# Fitting a minibinder to the strands and loops of a DUF4367 protein

A binder for this site on a DUF4367 domain-containing protein from Oscillatoriaceae had to suit two kinds of surface. The target's strands offered charged side chains, including Glu64, Glu93 and Arg144, which are costly to bury without partners. Its glycine-containing loops offered backbone and the aromatic rings of Tyr86 and Tyr129.

Target sequence: MLVASCTFLSTSYFVINSQTNRLLAQIVPTNQVISQIKGKTQVPIFLPSKLPFGESQKVYFNSEITDKGYIVSFNYTPDCQGTPCYIGSIQAERGSEFVKPERGITKAFKNVTLAGGNKGVFHNGCGAYCTATLEWKYQGVLYRIALKNGLEKDAIAIANSAIQSGRR

Starting binder, 75 residues: MLKIEKLKDKAIVNLKGKEFVIRDKEELKKVAKKLAELGMSMASILKFEKEFGVKLKIKYINGKVSVEVGYIYEN

Modelled complex:
Amino acid sequence: MLVASCTFLSTSYFVINSQTNRLLAQIVPTNQVISQIKGKTQVPIFLPSKLPFGESQKVYFNSEITDKGYIVSFNYTPDCQGTPCYIGSIQAERGSEFVKPERGITKAFKNVTLAGGNKGVFHNGCGAYCTATLEWKYQGVLYRIALKNGLEKDAIAIANSAIQSGRR
Amino acid sequence: MLKIEKLKDKAIVNLKGKEFVIRDKEELKKVAKKLAELGMSMASILKFEKEFGVKLKIKYINGKVSVEVGYIYEN
Repeated sequence: MLVASCTFLSTSYFVINSQTNRLLAQIVPTNQVISQIKGKTQVPIFLPSKLPFGESQKVYFNSEITDKGYIVSFNYTPDCQGTPCYIGSIQAERGSEFVKPERGITKAFKNVTLAGGNKGVFHNGCGAYCTATLEWKYQGVLYRIALKNGLEKDAIAIANSAIQSGRR
Repeated sequence: MLKIEKLKDKAIVNLKGKEFVIRDKEELKKVAKKLAELGMSMASILKFEKEFGVKLKIKYINGKVSVEVGYIYEN
């Protein structure tokens, strides 16, 4: 009876624990974020329901209405000022165009297919830091995921979460 | 909200009623620091970066602002 338990628990522990921990995601407080932008902007609202990171540290969300739409930033602190605490953002811009190569940055520039067959444009631009950006369009509005020193796969996951969650 | 007007040989930026002129890279760094001292929202920082093709490191340490400007490039 107990012999099988010891062996079985060791095997289950390694497999289950490893996979489960790596898939945990930060839940976006969508109701709180939506209340800060809905009715204050004319653009369709797309927001992710979860982030593919943040399991080790709490993530804070800040919203701002802009002249072309909105921005929701993800930060390590609730009062993020400057850039050290900035993680990334999702931004909506009416009438903006996809990012275009500048001076031969085609190596970090690629087209991707997002959820629902949406065309995405990925770019990783570097200066004092790098930004992984992923853009798509909906009804004449450009949506941009930006991740400071982020990964393409994470930007895609956030964009797909926003698309699959539906228009808010 | 940061407002940016790009002209042939300069850019005029306005934040919180204060106006600055950027004609070259030296002025860009000085103005970026002045804007950070006034307080830029994340939207304003990202707008500046996009319009001037830069990435800014902005830190507030002991009441002082530090700004590092890195121009976007790729080999």

The binder's second helix lay against the target's Glu64, Tyr86 and Tyr129, while its fourth strand ran along the target loops around Thr83 and Ala128. Every structure and binding outcome here came from computation, not measurement. Each step made paired substitutions in the best design so far, numbered by binder position.

## The second helix and fourth strand

Under Ala43→Glu and Leu46→Phe, predicted affinity went down sharply. These helix positions had rested against the target's Glu64 and Tyr86, respectively, and the variant had no reliable docked structure. An acid beside Glu64 may have been repelled, though the larger ring could also have fitted poorly.

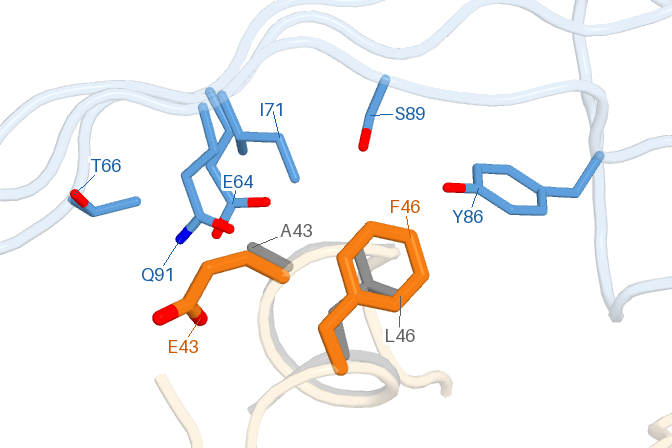
Ala43→Glu and Leu46→Phe near the target's Glu64 and Tyr86, with old side chains gray, new ones orange and target residues blue. Dashes in these pictures mark polar contacts in a single prediction; the text follows the consensus of the predictions, so the two can differ.

With Lys57→Arg and Asn75→Tyr, the binder was predicted to bind less strongly. On the fourth strand, Arg57 hydrogen-bonded to the backbone of the target's Ala128, where lysine had packed. Position 75, at the binder's tail, made no lasting contact either way. These contacts did not explain the decline.

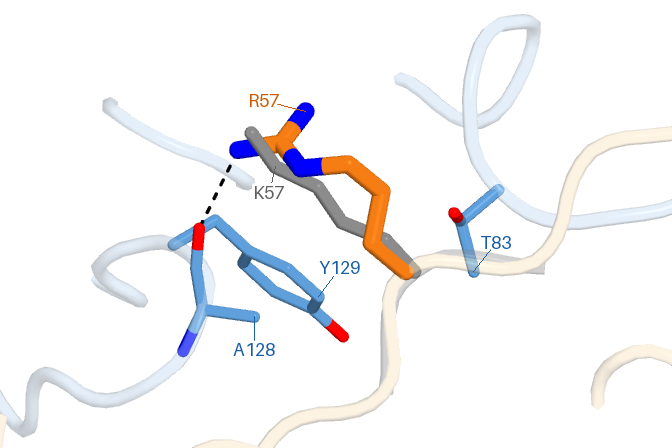
Lys57→Arg beside the target's Thr83, Ala128 and Tyr129.

The effect of Ala43→Glu and Lys55→Val on predicted binding was strongly negative, and the model could not place the binder with confidence. Lys55, on the fourth strand, had lain along target residues Gly127 to Tyr129 and hydrogen-bonded to the target's Thr131. Valine's side chain cannot make that bond, but the acid at 43 was also a suspect.

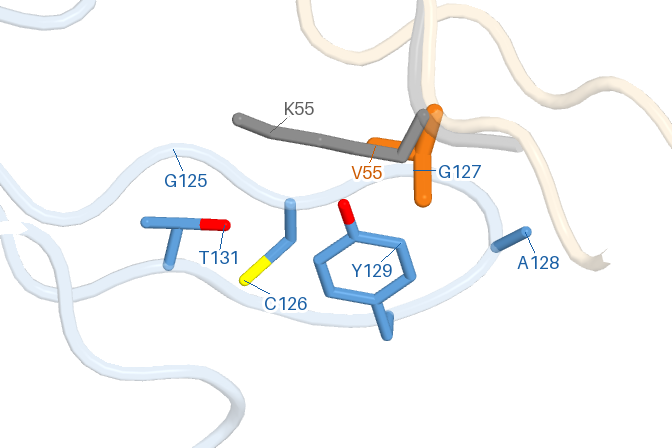
Lys55→Val, overlaid on the earlier pose, beside target residues Gly127 to Tyr129 and Thr131.

Under Ala43→Ile and Glu49→Tyr, computed affinity fell steeply, again without a trustworthy pose. The helix's Glu49 had hydrogen-bonded to the target's Tyr129, an arrangement that a bulky ring might disrupt. Since uncharged isoleucine also accompanied a loss at 43, limited room could explain both replacements there.

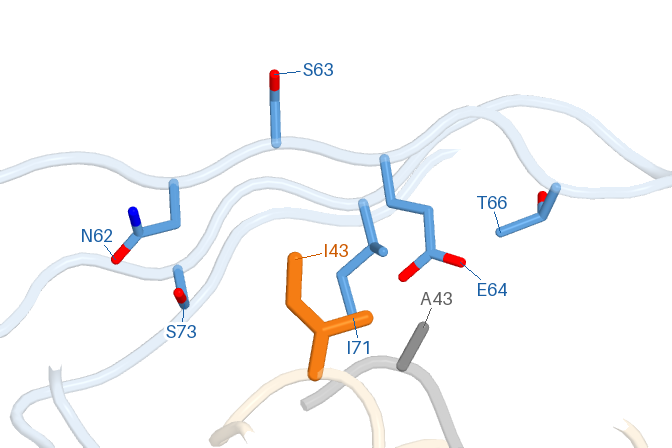
Ala43→Ile near the target's Glu64, Thr66 and Ile71.

## The binder's loops and the edges of the site

Given Ser41→Thr and Glu74→Thr, the binder was expected to bind more strongly, and this became the best design so far. In the loop before the helix, Thr41 kept serine's hydrogen bond to the target's Glu64 and added packing, plausibly through its extra methyl group. Position 74, previously without a stable contact, now grazed target residues Arg103 to Ile105. Either substitution could have helped, and both were carried forward.

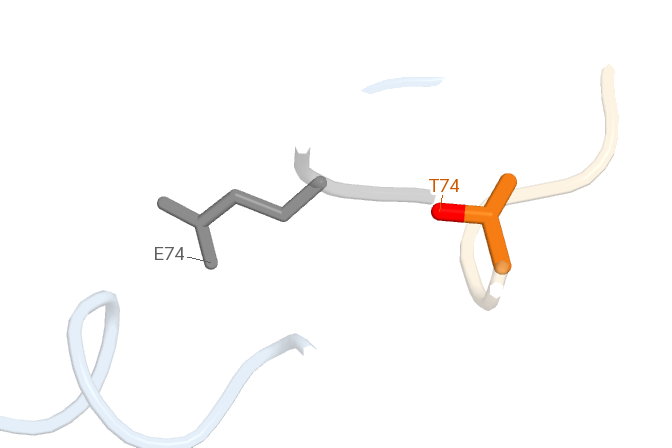
Glu74→Thr, with the old binder overlaid on the new pose and no target residue close enough to draw.

The modelled effect of Tyr60→Ile and Glu68→Thr was strongly negative. Tyr60, on the fourth strand, had covered the target's Gln81 and Gly82, and Glu68, on the fifth, had leaned on the target's Ala128. The shorter replacements only brushed Gln81 and Ala128. Lost reach probably mattered, despite new packing by the binder's Met42 and Glu49.

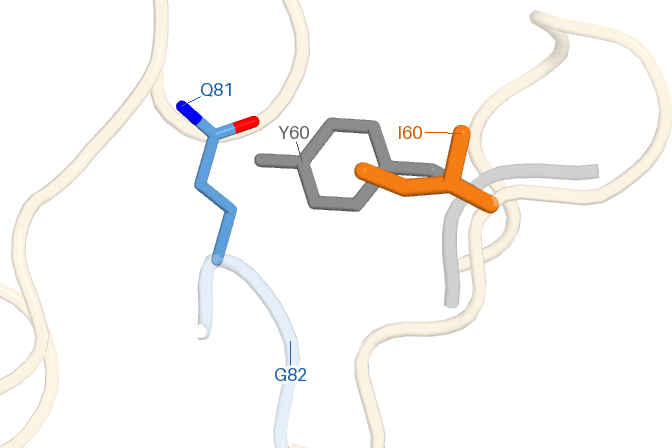
Tyr60→Ile beside the target's Gln81 and Gly82.

Under Lys50→Met and Leu56→Tyr, predicted affinity dropped a long way. On the helix, methionine packed against the target's Arg144, removing a pairing of like charges, and Tyr56 gained a backbone hydrogen bond to the target's Thr83. However, the binder's Lys57 and Ile58 lost their packing on the target's Ala128 and Gly82. The large ring may have shifted the fourth strand.

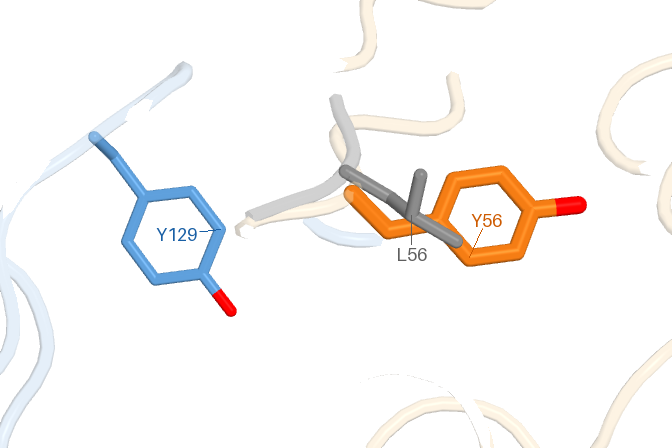
Leu56→Tyr near the target's Tyr129.

Carrying Glu49→Asp and Ile72→Val, the binder was predicted to bind less strongly. Aspartate, one carbon shorter, lost the hydrogen bond to the target's Tyr129 and kept only a faint contact. In the binder's tail, Val72 settled more closely on the target's Gly125, apparently without making up the difference.

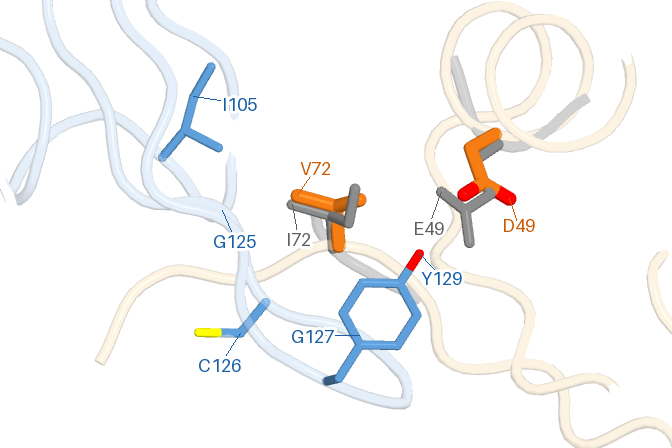
Ile72→Val and Glu49→Asp near the target's Gly125 and Tyr129.

## The faces opposite the target's Tyr86 and Gly82

The effect of Leu46→Glu and Lys55→Tyr on computed binding was strongly negative, with no dependable pose. One put a charge where leucine had met the target's Tyr86. The other put a rigid ring where flexible lysine had followed the target's Ala128 loop. Either might have been a poor fit.

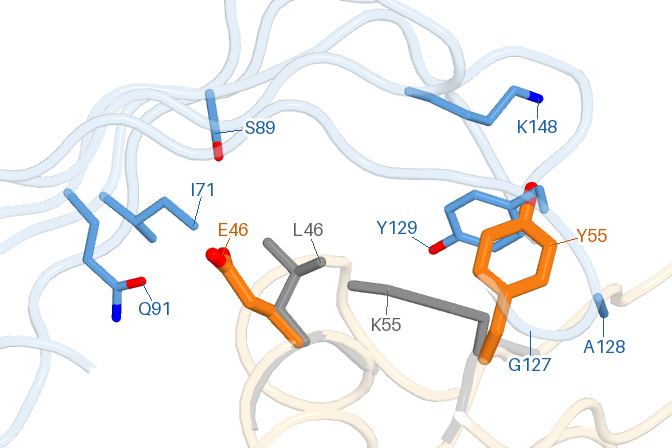
Lys55→Tyr and Leu46→Glu, overlaid on the earlier pose, near the target's Ile71, Ala128 and Tyr129.

Under Met1→His and Leu46→Phe, predicted affinity fell sharply. The binder's first residue lost its slight contact with the target's Glu64 and Thr66, while Phe46 kept the packing on the target's Tyr86 and also reached its Ile71. Contacts alone did not account for so large a loss.

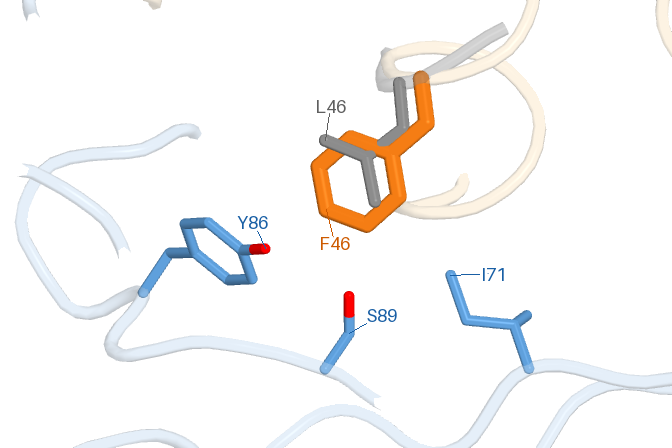
Leu46→Phe among the target's Ile71, Tyr86 and Ser89.

With Glu49→Lys and Ile58→Val, the binder was expected to bind far less strongly, and its placement became uncertain. The charge reversal removed the acid that had bonded to the target's Tyr129. Valine trimmed a strand residue that had packed on the target's Gly82 and bonded through its backbone to the target's Thr83. Their effects could not be separated.

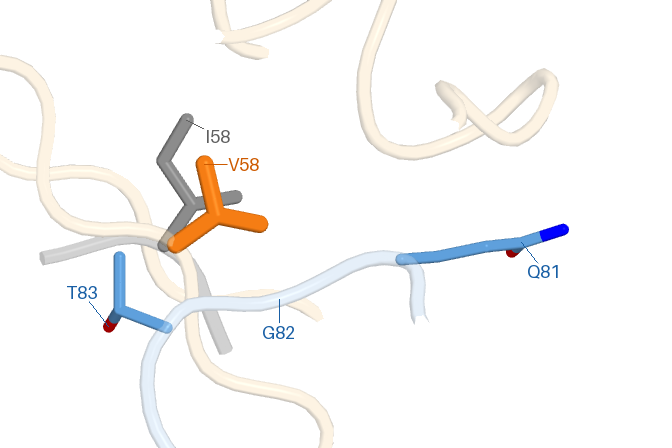
Ile58→Val near the target's Gln81, Gly82 and Thr83.

The predicted effect of combining Leu46→Phe and Ile58→Val was strongly negative. Val58 retained isoleucine's contacts, and Phe46 again reached the target's Ile71 as well as Tyr86, so the contacts offered no explanation. Phenylalanine had now accompanied large losses with different partners, suggesting that leucine's size suited this spot better.

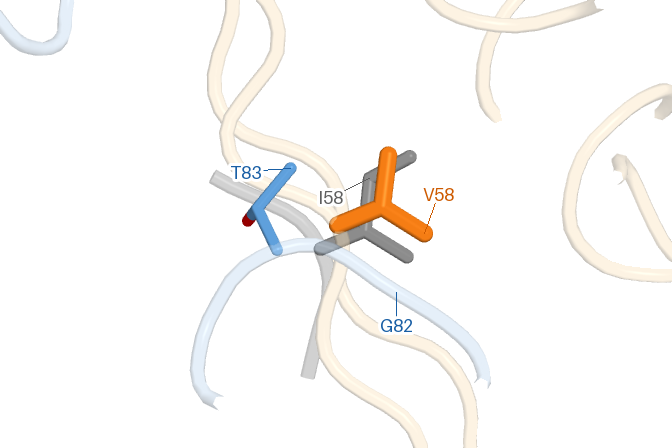
Ile58→Val beside the target's Gly82 and Thr83.

Under Thr41→Ser and Met42→Tyr, modelled affinity went down markedly. Serine kept the hydrogen bond to the target's Glu64 but gave up the packing. On the helix, Tyr42 preserved methionine's contact with the target's Tyr86, spread onto its Cys80 and Gly82, and bonded to the Gly82 backbone. The lost methyl or a strained ring may have outweighed those gains.

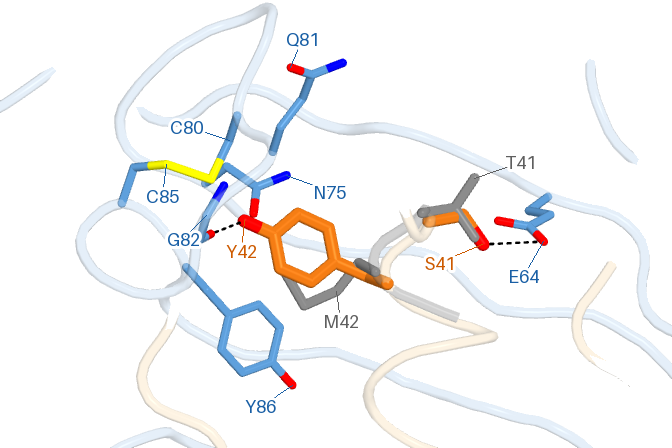
Met42→Tyr and Thr41→Ser near the target's Glu64, Cys80, Gly82 and Tyr86.

## Around the target's Ala128 and Tyr129

Edited by Leu56→Glu and Val69→Phe, the binder was predicted to bind much less strongly. Glu56 gained a backbone hydrogen bond to the target's Thr83, while Phe69, on the fifth strand, merely skimmed the target's Ala128, as valine had. The binder's Lys55 lost its packing on Ala128, and its Tyr60 left the target's Gln81 and Gly82. As with tyrosine at 56, the strand may have been displaced.

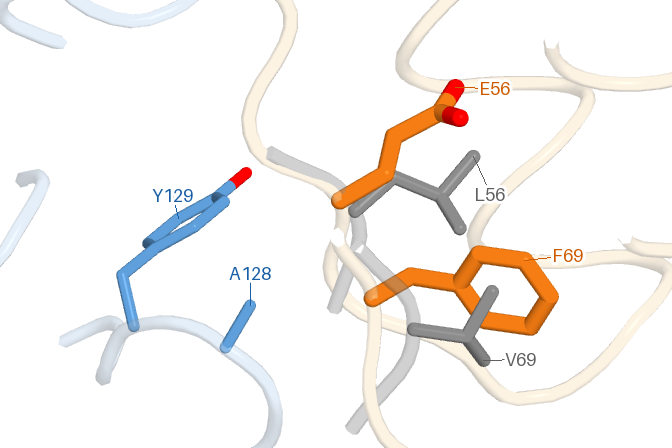
Leu56→Glu and Val69→Phe near the target's Ala128 and Tyr129.

The effect of Ile45→Lys and Lys55→Asn on predicted binding was positive, and both were kept. Isoleucine had only grazed the target's Gly82 and Thr83, whereas Lys45 reached from the helix to hydrogen-bond with the target's Tyr129, replacing the bond from Glu49. Asn55 still packed along target residues Gly127 to Tyr129, but traded the Thr131 bond for bonds to the Ala128 and Tyr129 backbone. A compact amide plausibly suited that exposed backbone, though neither substitution was tested alone.

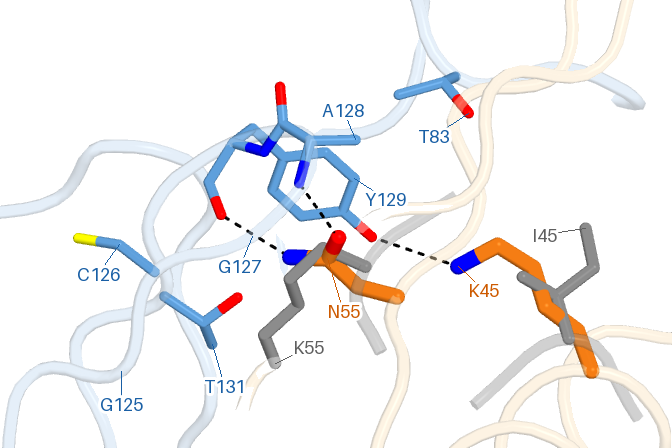
Lys55→Asn and Ile45→Lys near the target's Thr83, Ala128, Tyr129 and Thr131.

## What the target wants

The best design overall carried Ser41→Thr, Ile45→Lys, Lys55→Asn and Glu74→Thr. It was predicted to bind far more strongly than the starting binder, with a confidently modelled interface.

Final binder: MLKIEKLKDKAIVNLKGKEFVIRDKEELKKVAKKLAELGMTMASKLKFEKEFGVNLKIKYINGKVSVEVGYIYTN

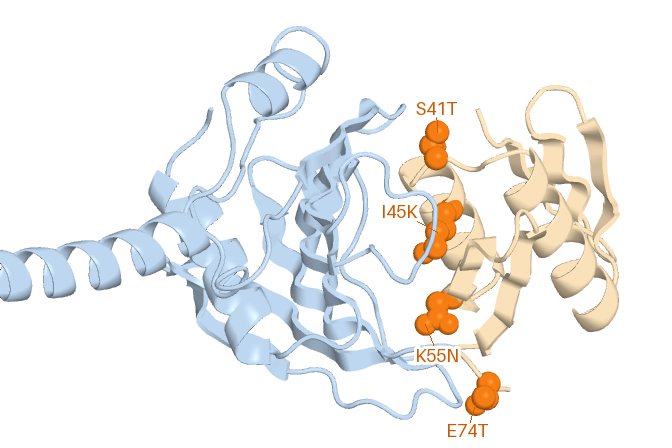
The whole final complex, with the target pale blue, the binder pale orange and side chains that differ from the start as orange spheres.

Because substitutions came in pairs, preferences at single positions remain inferences. At the target's Glu64, the predictions favored threonine at binder position 41 and small alanine at 43, with the helix backbone supplying further hydrogen bonds. Near the target's Tyr86, they favored keeping hydrophobic, non-aromatic Met42 and Leu46.

At the target's Ala128 and Tyr129, they favored polar partners: a long donor at binder position 45 and a compact amide at 55, with Lys57 and Glu68 packing alongside. Along target residues Gln81 to Pro84, they favored an undisturbed fourth strand, with Leu56 and Ile58 bonding through their backbones, Lys59 resting on the proline and Tyr60 providing a broad ring.

The predictions argued against larger residues at binder position 43, acids at 46 or 56, and new aromatic rings at 42, 46, 55 or 56. Extra contacts often accompanied weaker predicted binding, and the favored designs gained theirs with modest polar substitutions.